# Varying a helical minibinder against a bacterial antibiotic biosynthesis monooxygenase

The target was a bacterial antibiotic biosynthesis monooxygenase, or possibly one domain of it. The modelled site spanned a helical face, adjoining loops and a strand, and a 64-residue minibinder lay against it with two helices.

Target sequence: MYVTCVHVHVKPDRIEEFRQASILNHKESIQEPGNQRFDILQSKDDSSLFLLYEAYESEAAAAAHKSTAHYLKWRETVADWMAEPRKGVPYESVAP

Starting binder sequence: QSLRERIKRVLRVILEIVYGLIYFYRKLMEAAKAAGDEEGHKRYRGIVSALEDVADELLREIHS

The two are predicted to dock like this:
């Protein structure tokens, strides 16, 4: 399983808009071939911080996500709302 | 250490530089938007997008 944790810091006045855009991206992403999970997580300590937990069957399936219309739409939509550059950190699944 | 491991360390340094460039161009993008400079905003957003593509490729290569 190929896992990427995407760390996002959103501008305070765009938090709700980011939530809604990311929900739309989630709904399409969970239908992608090879998607295992696509969780949108918001920090309980700081509501401007989000973690996107993205799990795919393979690296190829994860790479294919970045060519989808819903990903490209999300990326364009949220571009002006980032307080810092987003960072994707890949992980190897130990369990499950 | 292997040549592959040495190359990955260099790629990580380049990745940090790319993140710095993204941060820089995002500030220019925000300034252009605030100034009502639509053409400038679009140009800087395109640069940010291209740099994000570079960062994605570097990450893939580092962990391949």

All structures and outcomes here were computed, and none was checked by experiment. Each trial changed the best design so far, called the reference, which at first was the starting binder.

## Trial 1: I22V

Ile22, in the binder's first helix, rested against target Pro85. Shortening it to valine was predicted to be neutral, and the reference stayed. Valine still reached the proline, suggesting that the extra methyl group of isoleucine contributed little.

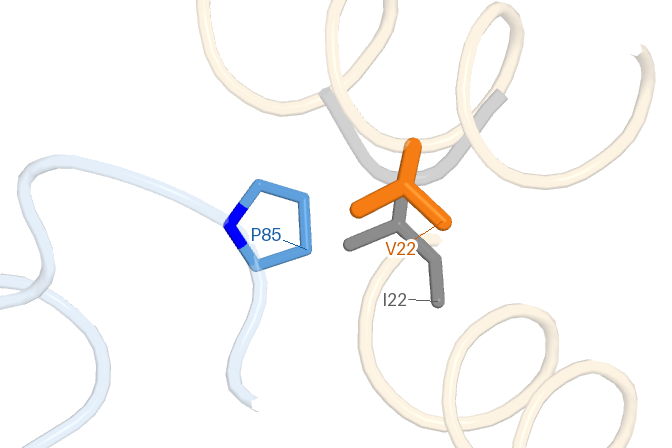
I22V beside target Pro85, with the old side chain in gray, the new one in orange and target residues in blue. Dashes in these pictures mark polar contacts in a single prediction; the discussion ignores those that don't recur across predictions.

## Trial 2: L59K

Leu59, in the binder's second helix, only grazed target Gly88 and Pro90. With lysine there, computed binding went down. The variant could not be placed reliably on the target. Leucine's faint contacts hardly explain the loss, though it may have supported the binder's own fold.

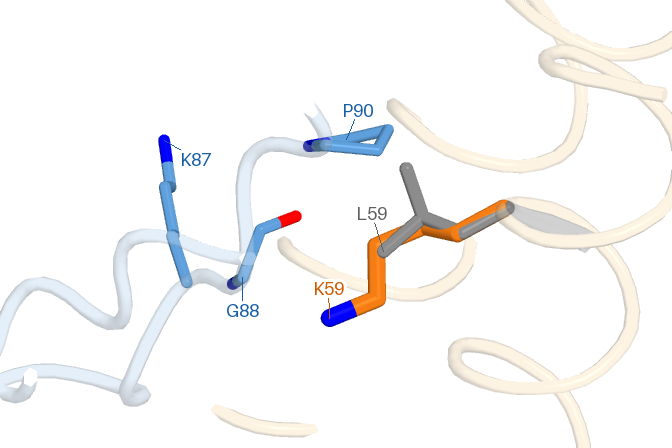
L59K overlaid on the reference pose, near target Lys87, Gly88 and Pro90.

## Trial 3: R26V/D56Q

Binder Arg26 hydrogen-bonded to the backbone of target Ala79 and Met82 and leaned on Met82, while binder Asp56 formed a salt bridge with target Lys66. Replacing them with valine and glutamine was predicted to be harmful. No dependable complex emerged. Glutamine cannot form a salt bridge, but either change could have been responsible.

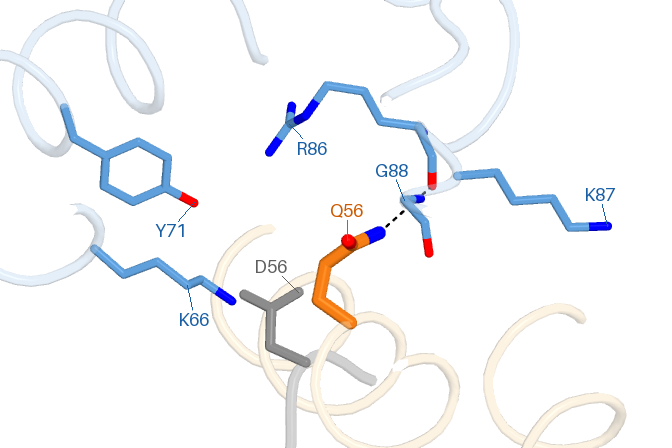
D56Q among target Lys66, Tyr71, Arg86, Lys87 and Gly88.

## Trial 4: D56G

Here binder Asp56, the partner of target Lys66, was changed alone. Glycine was computed to be unfavorable, and the binder's placement became uncertain. Losing the charge pair probably mattered, as might glycine's tendency to loosen helices.

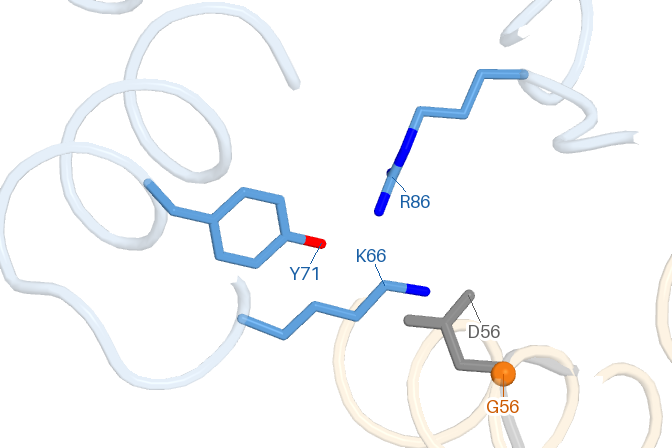
D56G overlaid on the reference pose, near target Lys66, Tyr71 and Arg86.

## Trial 5: K33E/E52K

These changes reversed the charges of binder Lys33, which paired with target Asp80 and lay near target Arg14, and binder Glu52, which paired with target Arg75 and Arg86. The combination was predicted to be deleterious and gave no trustworthy pose. In the old arrangement, each new side chain would have faced former partners of like charge, so repulsion at either position was plausible.

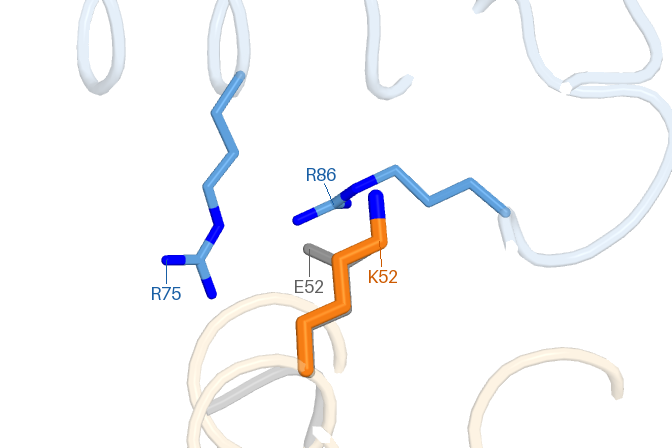
E52K overlaid on the reference pose, facing target Arg75 and Arg86.

## Trial 6: E52H

Histidine replaced binder Glu52, the acid bridging to target Arg75 and Arg86. Computed binding fell, and the complex could not be modelled with confidence. Histidine is mostly uncharged at neutral pH and presumably could not stand in for a carboxylate beside these arginines.

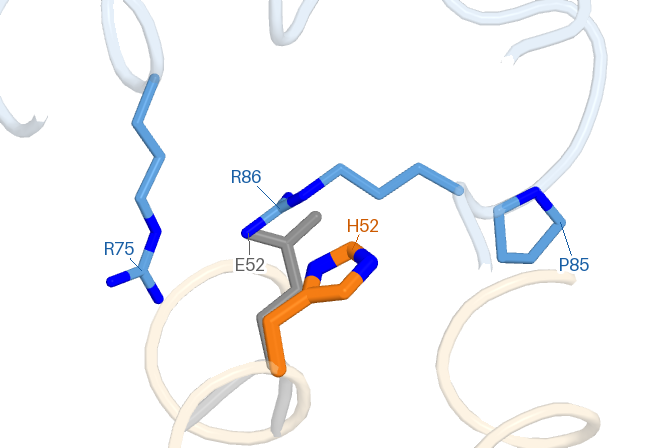
E52H overlaid on the reference pose, near target Arg75, Pro85 and Arg86.

## Trial 7: Y23M/D56V

Binder Tyr23, which lay against target Pro85, became methionine, and binder Asp56, paired with target Lys66, became valine. Together they were predicted to be harmful, leaving the pose unresolved. Every variant lacking Asp56 had now fared worse, consistent with a useful salt bridge, although the part played by Y23M remained unknown.

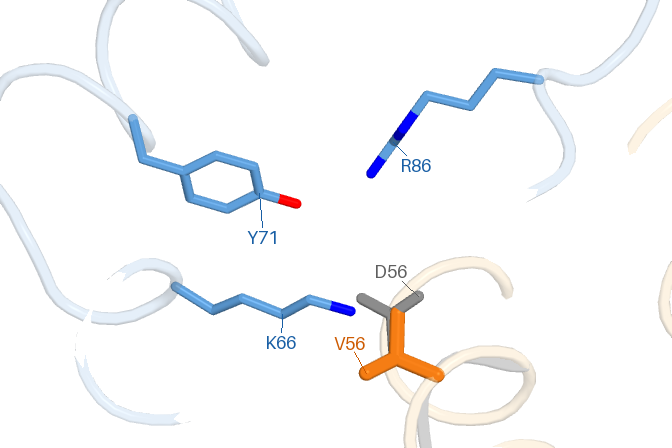
D56V overlaid on the reference pose, near target Lys66, Tyr71 and Arg86.

## Trial 8: R45M

Arg45, in the binder's second helix, touched target Ala79 without forming a salt bridge to the target. Methionine was predicted to be helpful, and this variant became the reference. Met45 lay against both Glu76 and Ala79 of the target, perhaps because its slimmer chain fitted better than arginine's broad guanidinium group.

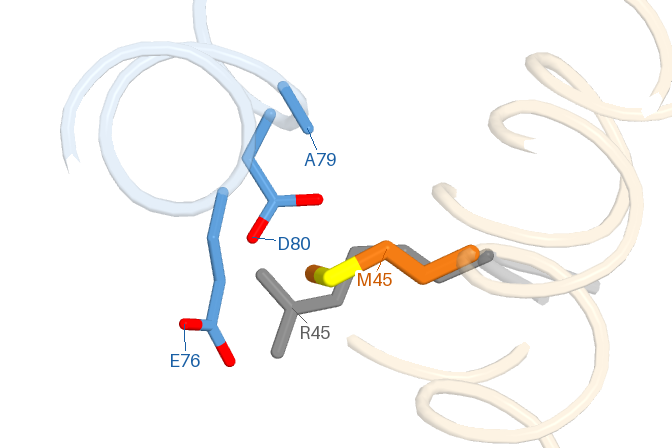
R45M beside target Glu76, Ala79 and Asp80.

## Trial 9: R26M/E30D

In the first helix, binder Arg26 touched target Met82 and hydrogen-bonded to the backbone of target Ala79, while binder Glu30 paired with target Lys11. With methionine and aspartate in their places, computed binding went up sharply, and both changes entered the reference.

Met26 gave up the hydrogen bond but nestled against target Met82, Glu84 and Pro85. Asp30 kept the salt bridge, despite sitting near the like charge of target Asp80. Broader nonpolar contact with the loop was a likely explanation, but neither change was tested alone.

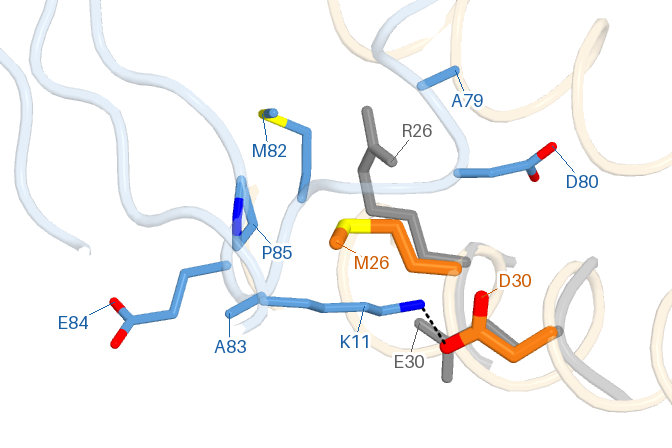
R26M/E30D with target Lys11, Ala79, Asp80 and the loop from Met82 to Pro85.

## Trial 10: D30Y

Binder Asp30, paired with target Lys11 and close to target Asp80, became tyrosine. The change was computed to be unfavorable. Tyrosine touched both residues and hydrogen-bonded to the backbone of target Met82, and binder Arg60 gained a salt bridge with target Glu59. These additions apparently did not repay the lost charge pair with Lys11.

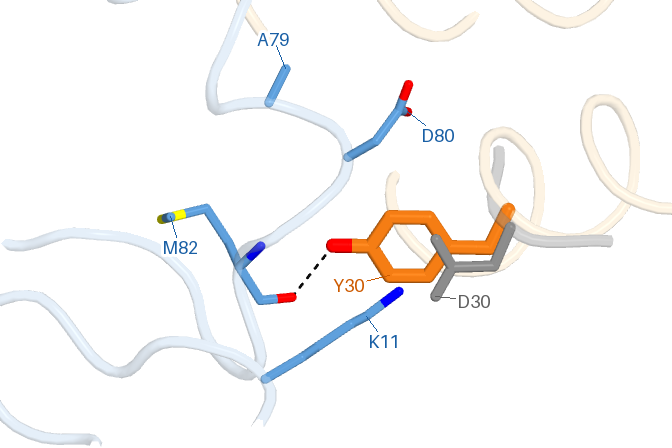
D30Y near target Lys11, Ala79, Asp80 and Met82.

## Trial 11: I22F

Phenylalanine replaced binder Ile22, which sat against target Pro85. It was predicted to be strongly deleterious. The ring still met the proline, but binder Met45 lost contact with target Ala79, hinting that the added bulk had shifted the binder.

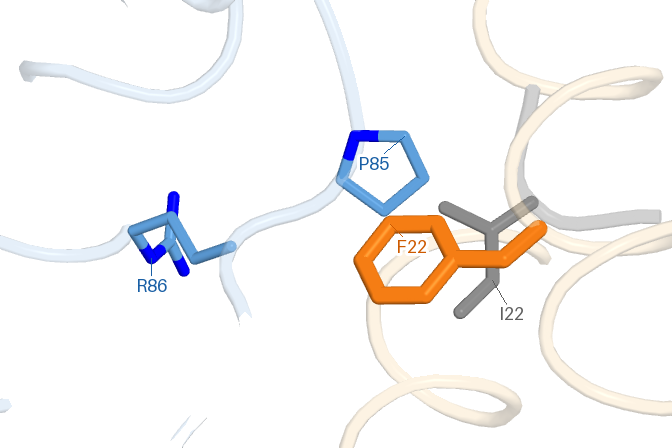
I22F beside target Pro85 and Arg86.

## Trial 12: I22K

The same binder isoleucine, on target Pro85, next became lysine. Computed binding dropped steeply. Although the proline contact survived, target Arg75 lost its salt bridge with binder Glu52 and its backbone hydrogen bond with binder Ser49. A long, charged chain near target Arg86 may have unsettled this neighboring polar network.

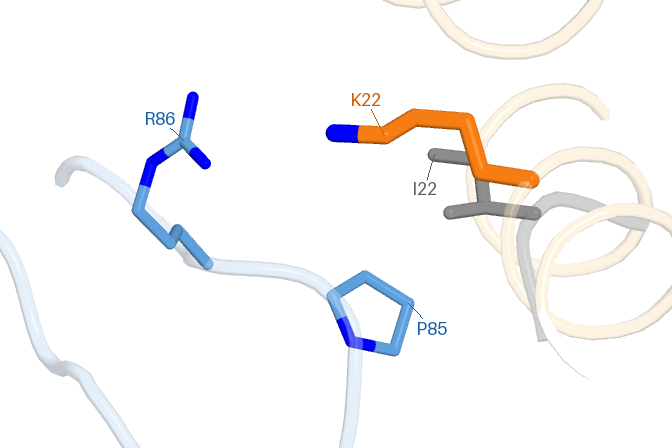
I22K beside target Pro85 and Arg86.

## Trial 13: M29Y/R60K

Binder Met29 rested on target Ala79 and Asp80, whereas binder Arg60 merely brushed target Tyr2 and Glu59. Changing them to tyrosine and lysine was predicted to be very harmful.

Tyr29 hydrogen-bonded to the backbone of target Ala79 and Asp80 and to the Asp80 side chain, while Lys60 stayed peripheral. However, binder His41 and Met45 lost their packing against target Asp80 and Ala79, respectively. The ring may have crowded these neighbors, though a contribution from R60K could not be excluded.

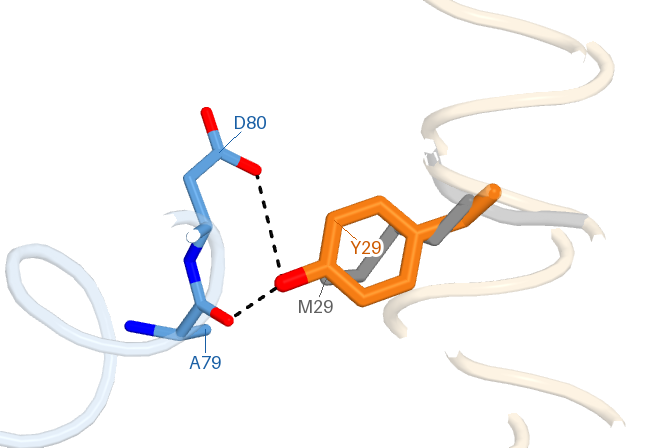
M29Y beside target Ala79 and Asp80.

## Trial 14: I22H

Histidine took the place of binder Ile22 against target Pro85. This was computed to be highly unfavorable. The proline contact persisted, so the contacts did not explain the loss. Taken together, the variants at this position suggested a preference for a compact, branched, nonpolar side chain.

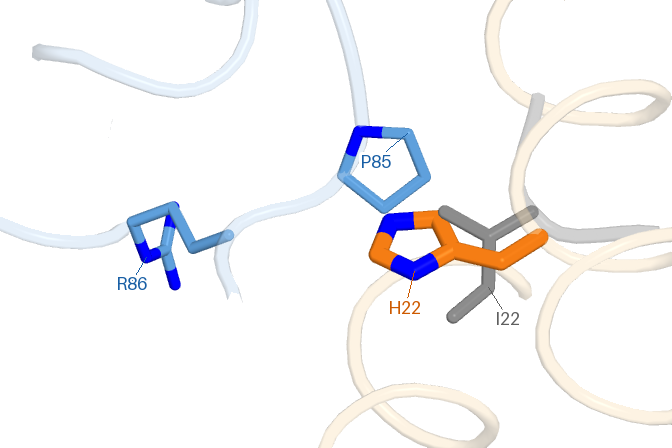
I22H beside target Pro85 and Arg86.

## Trial 15: Y19W/K33H

Binder Tyr19 lay along target Lys87, and binder Lys33 touched target Asp80 and formed a salt bridge with it. With tryptophan and histidine substituted, computed binding went down. Trp19 kept the lysine contact, but His33 found no lasting partner on the target. The missing salt bridge was a plausible cause, although the larger ring might also have been costly.

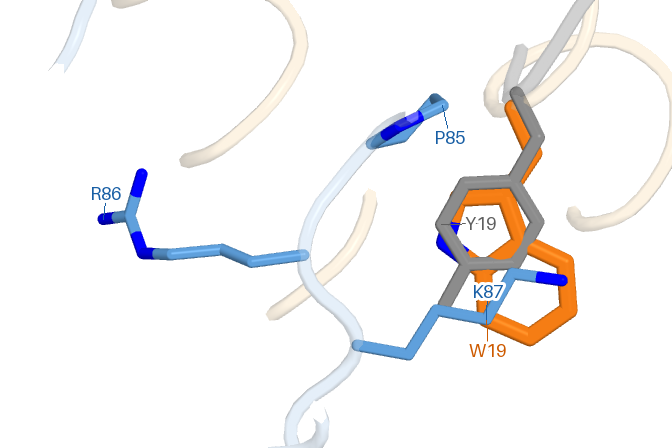
Y19W near target Pro85, Arg86 and Lys87.

## Trial 16: H41D/S49Q

In the second helix, binder His41 touched and hydrogen-bonded to target Asp80, and binder Ser49 hydrogen-bonded to target Arg75. Aspartate and glutamine in their places were predicted to be severely deleterious. Asp41 set a negative charge beside target Asp80, while Gln49 kept the backbone hydrogen bond but traded serine's side-chain bond for packing. Repulsion and lost hydrogen bonding could both have contributed.

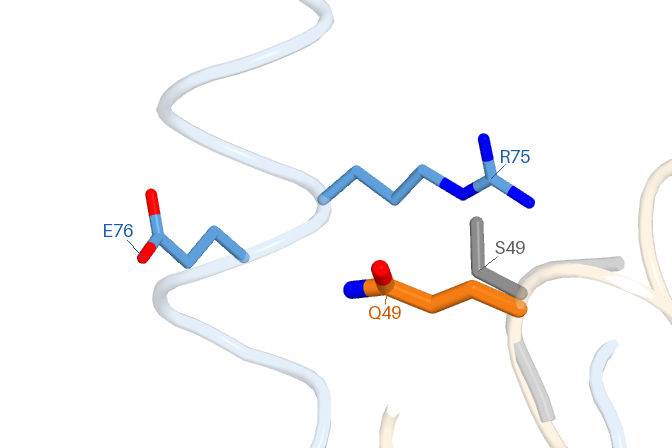
S49Q beside target Arg75 and Glu76.

## Trial 17: M45K

Binder Met45, which in the current reference touched target Ala79, became lysine. The change was predicted to be beneficial and was carried forward. Lys45 lay against target Glu76 and Ala79, hydrogen-bonded to the Glu76 backbone and formed salt bridges with target Glu76 and Asp80. Binder Lys33 and His41 no longer packed against Asp80 but kept their polar bonds to it.

Charge alone could not explain the gain, since arginine had done worse here than methionine. Lysine probably combined a slender chain with a charge that reached the acids.

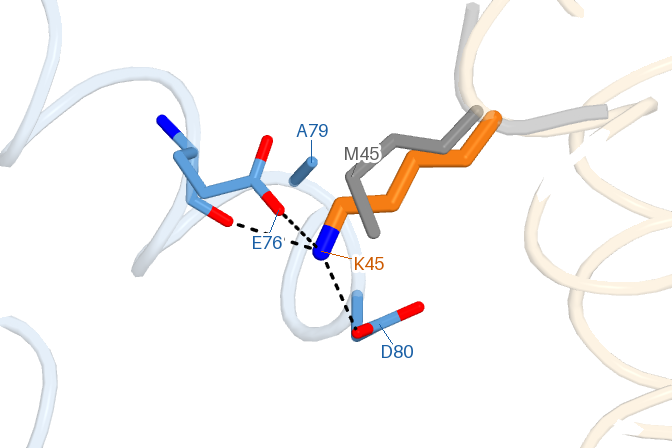
M45K beside target Glu76, Ala79 and Asp80.

## The resulting design: R26M/E30D/R45K

The best design came from trial 17, and its computed binding was far above that of the start.

Final binder sequence: QSLRERIKRVLRVILEIVYGLIYFYMKLMDAAKAAGDEEGHKRYKGIVSALEDVADELLREIHS

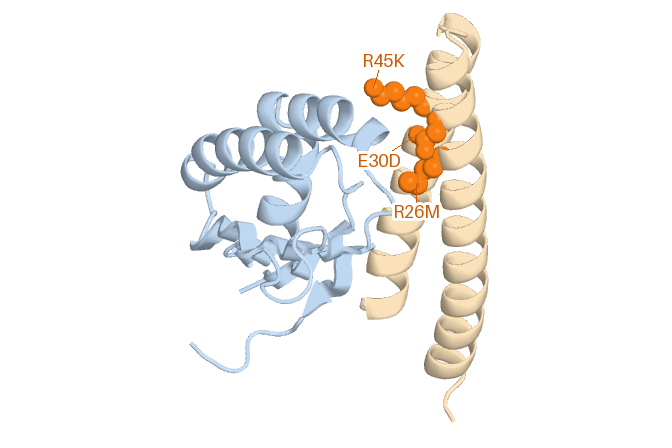
The whole final complex, with the target in pale blue, the binder in pale orange and side chains that differ from the start as orange spheres.

## What this target wants from a binder

Along the binder's first helix, the predictions favored close packing around target Pro85. The best design placed Ile22, Tyr23 and Met26 there, with Tyr19 against target Lys87. Position 22 accepted isoleucine or valine, and Met26 was favored together with Asp30, an acid facing target Lys11.

Elsewhere, the predictions favored complementary polar groups. Binder Lys33, His41 and Lys45 surrounded target Asp80, with Lys45 also reaching target Glu76. Binder Ser49, Glu52 and Asp53 engaged target Arg75, while Glu52 and Asp56 paired with target Arg86 and Lys66, respectively.

The predictions argued against rings or lysine at binder position 22, lysine at 59, and giving up the acids at 30, 52 or 56. Paired changes cast more tentative doubt on tyrosine at 29, an acid at 41 and the loss of Lys33. New contacts were generally a poor trade when they came at the expense of existing salt bridges.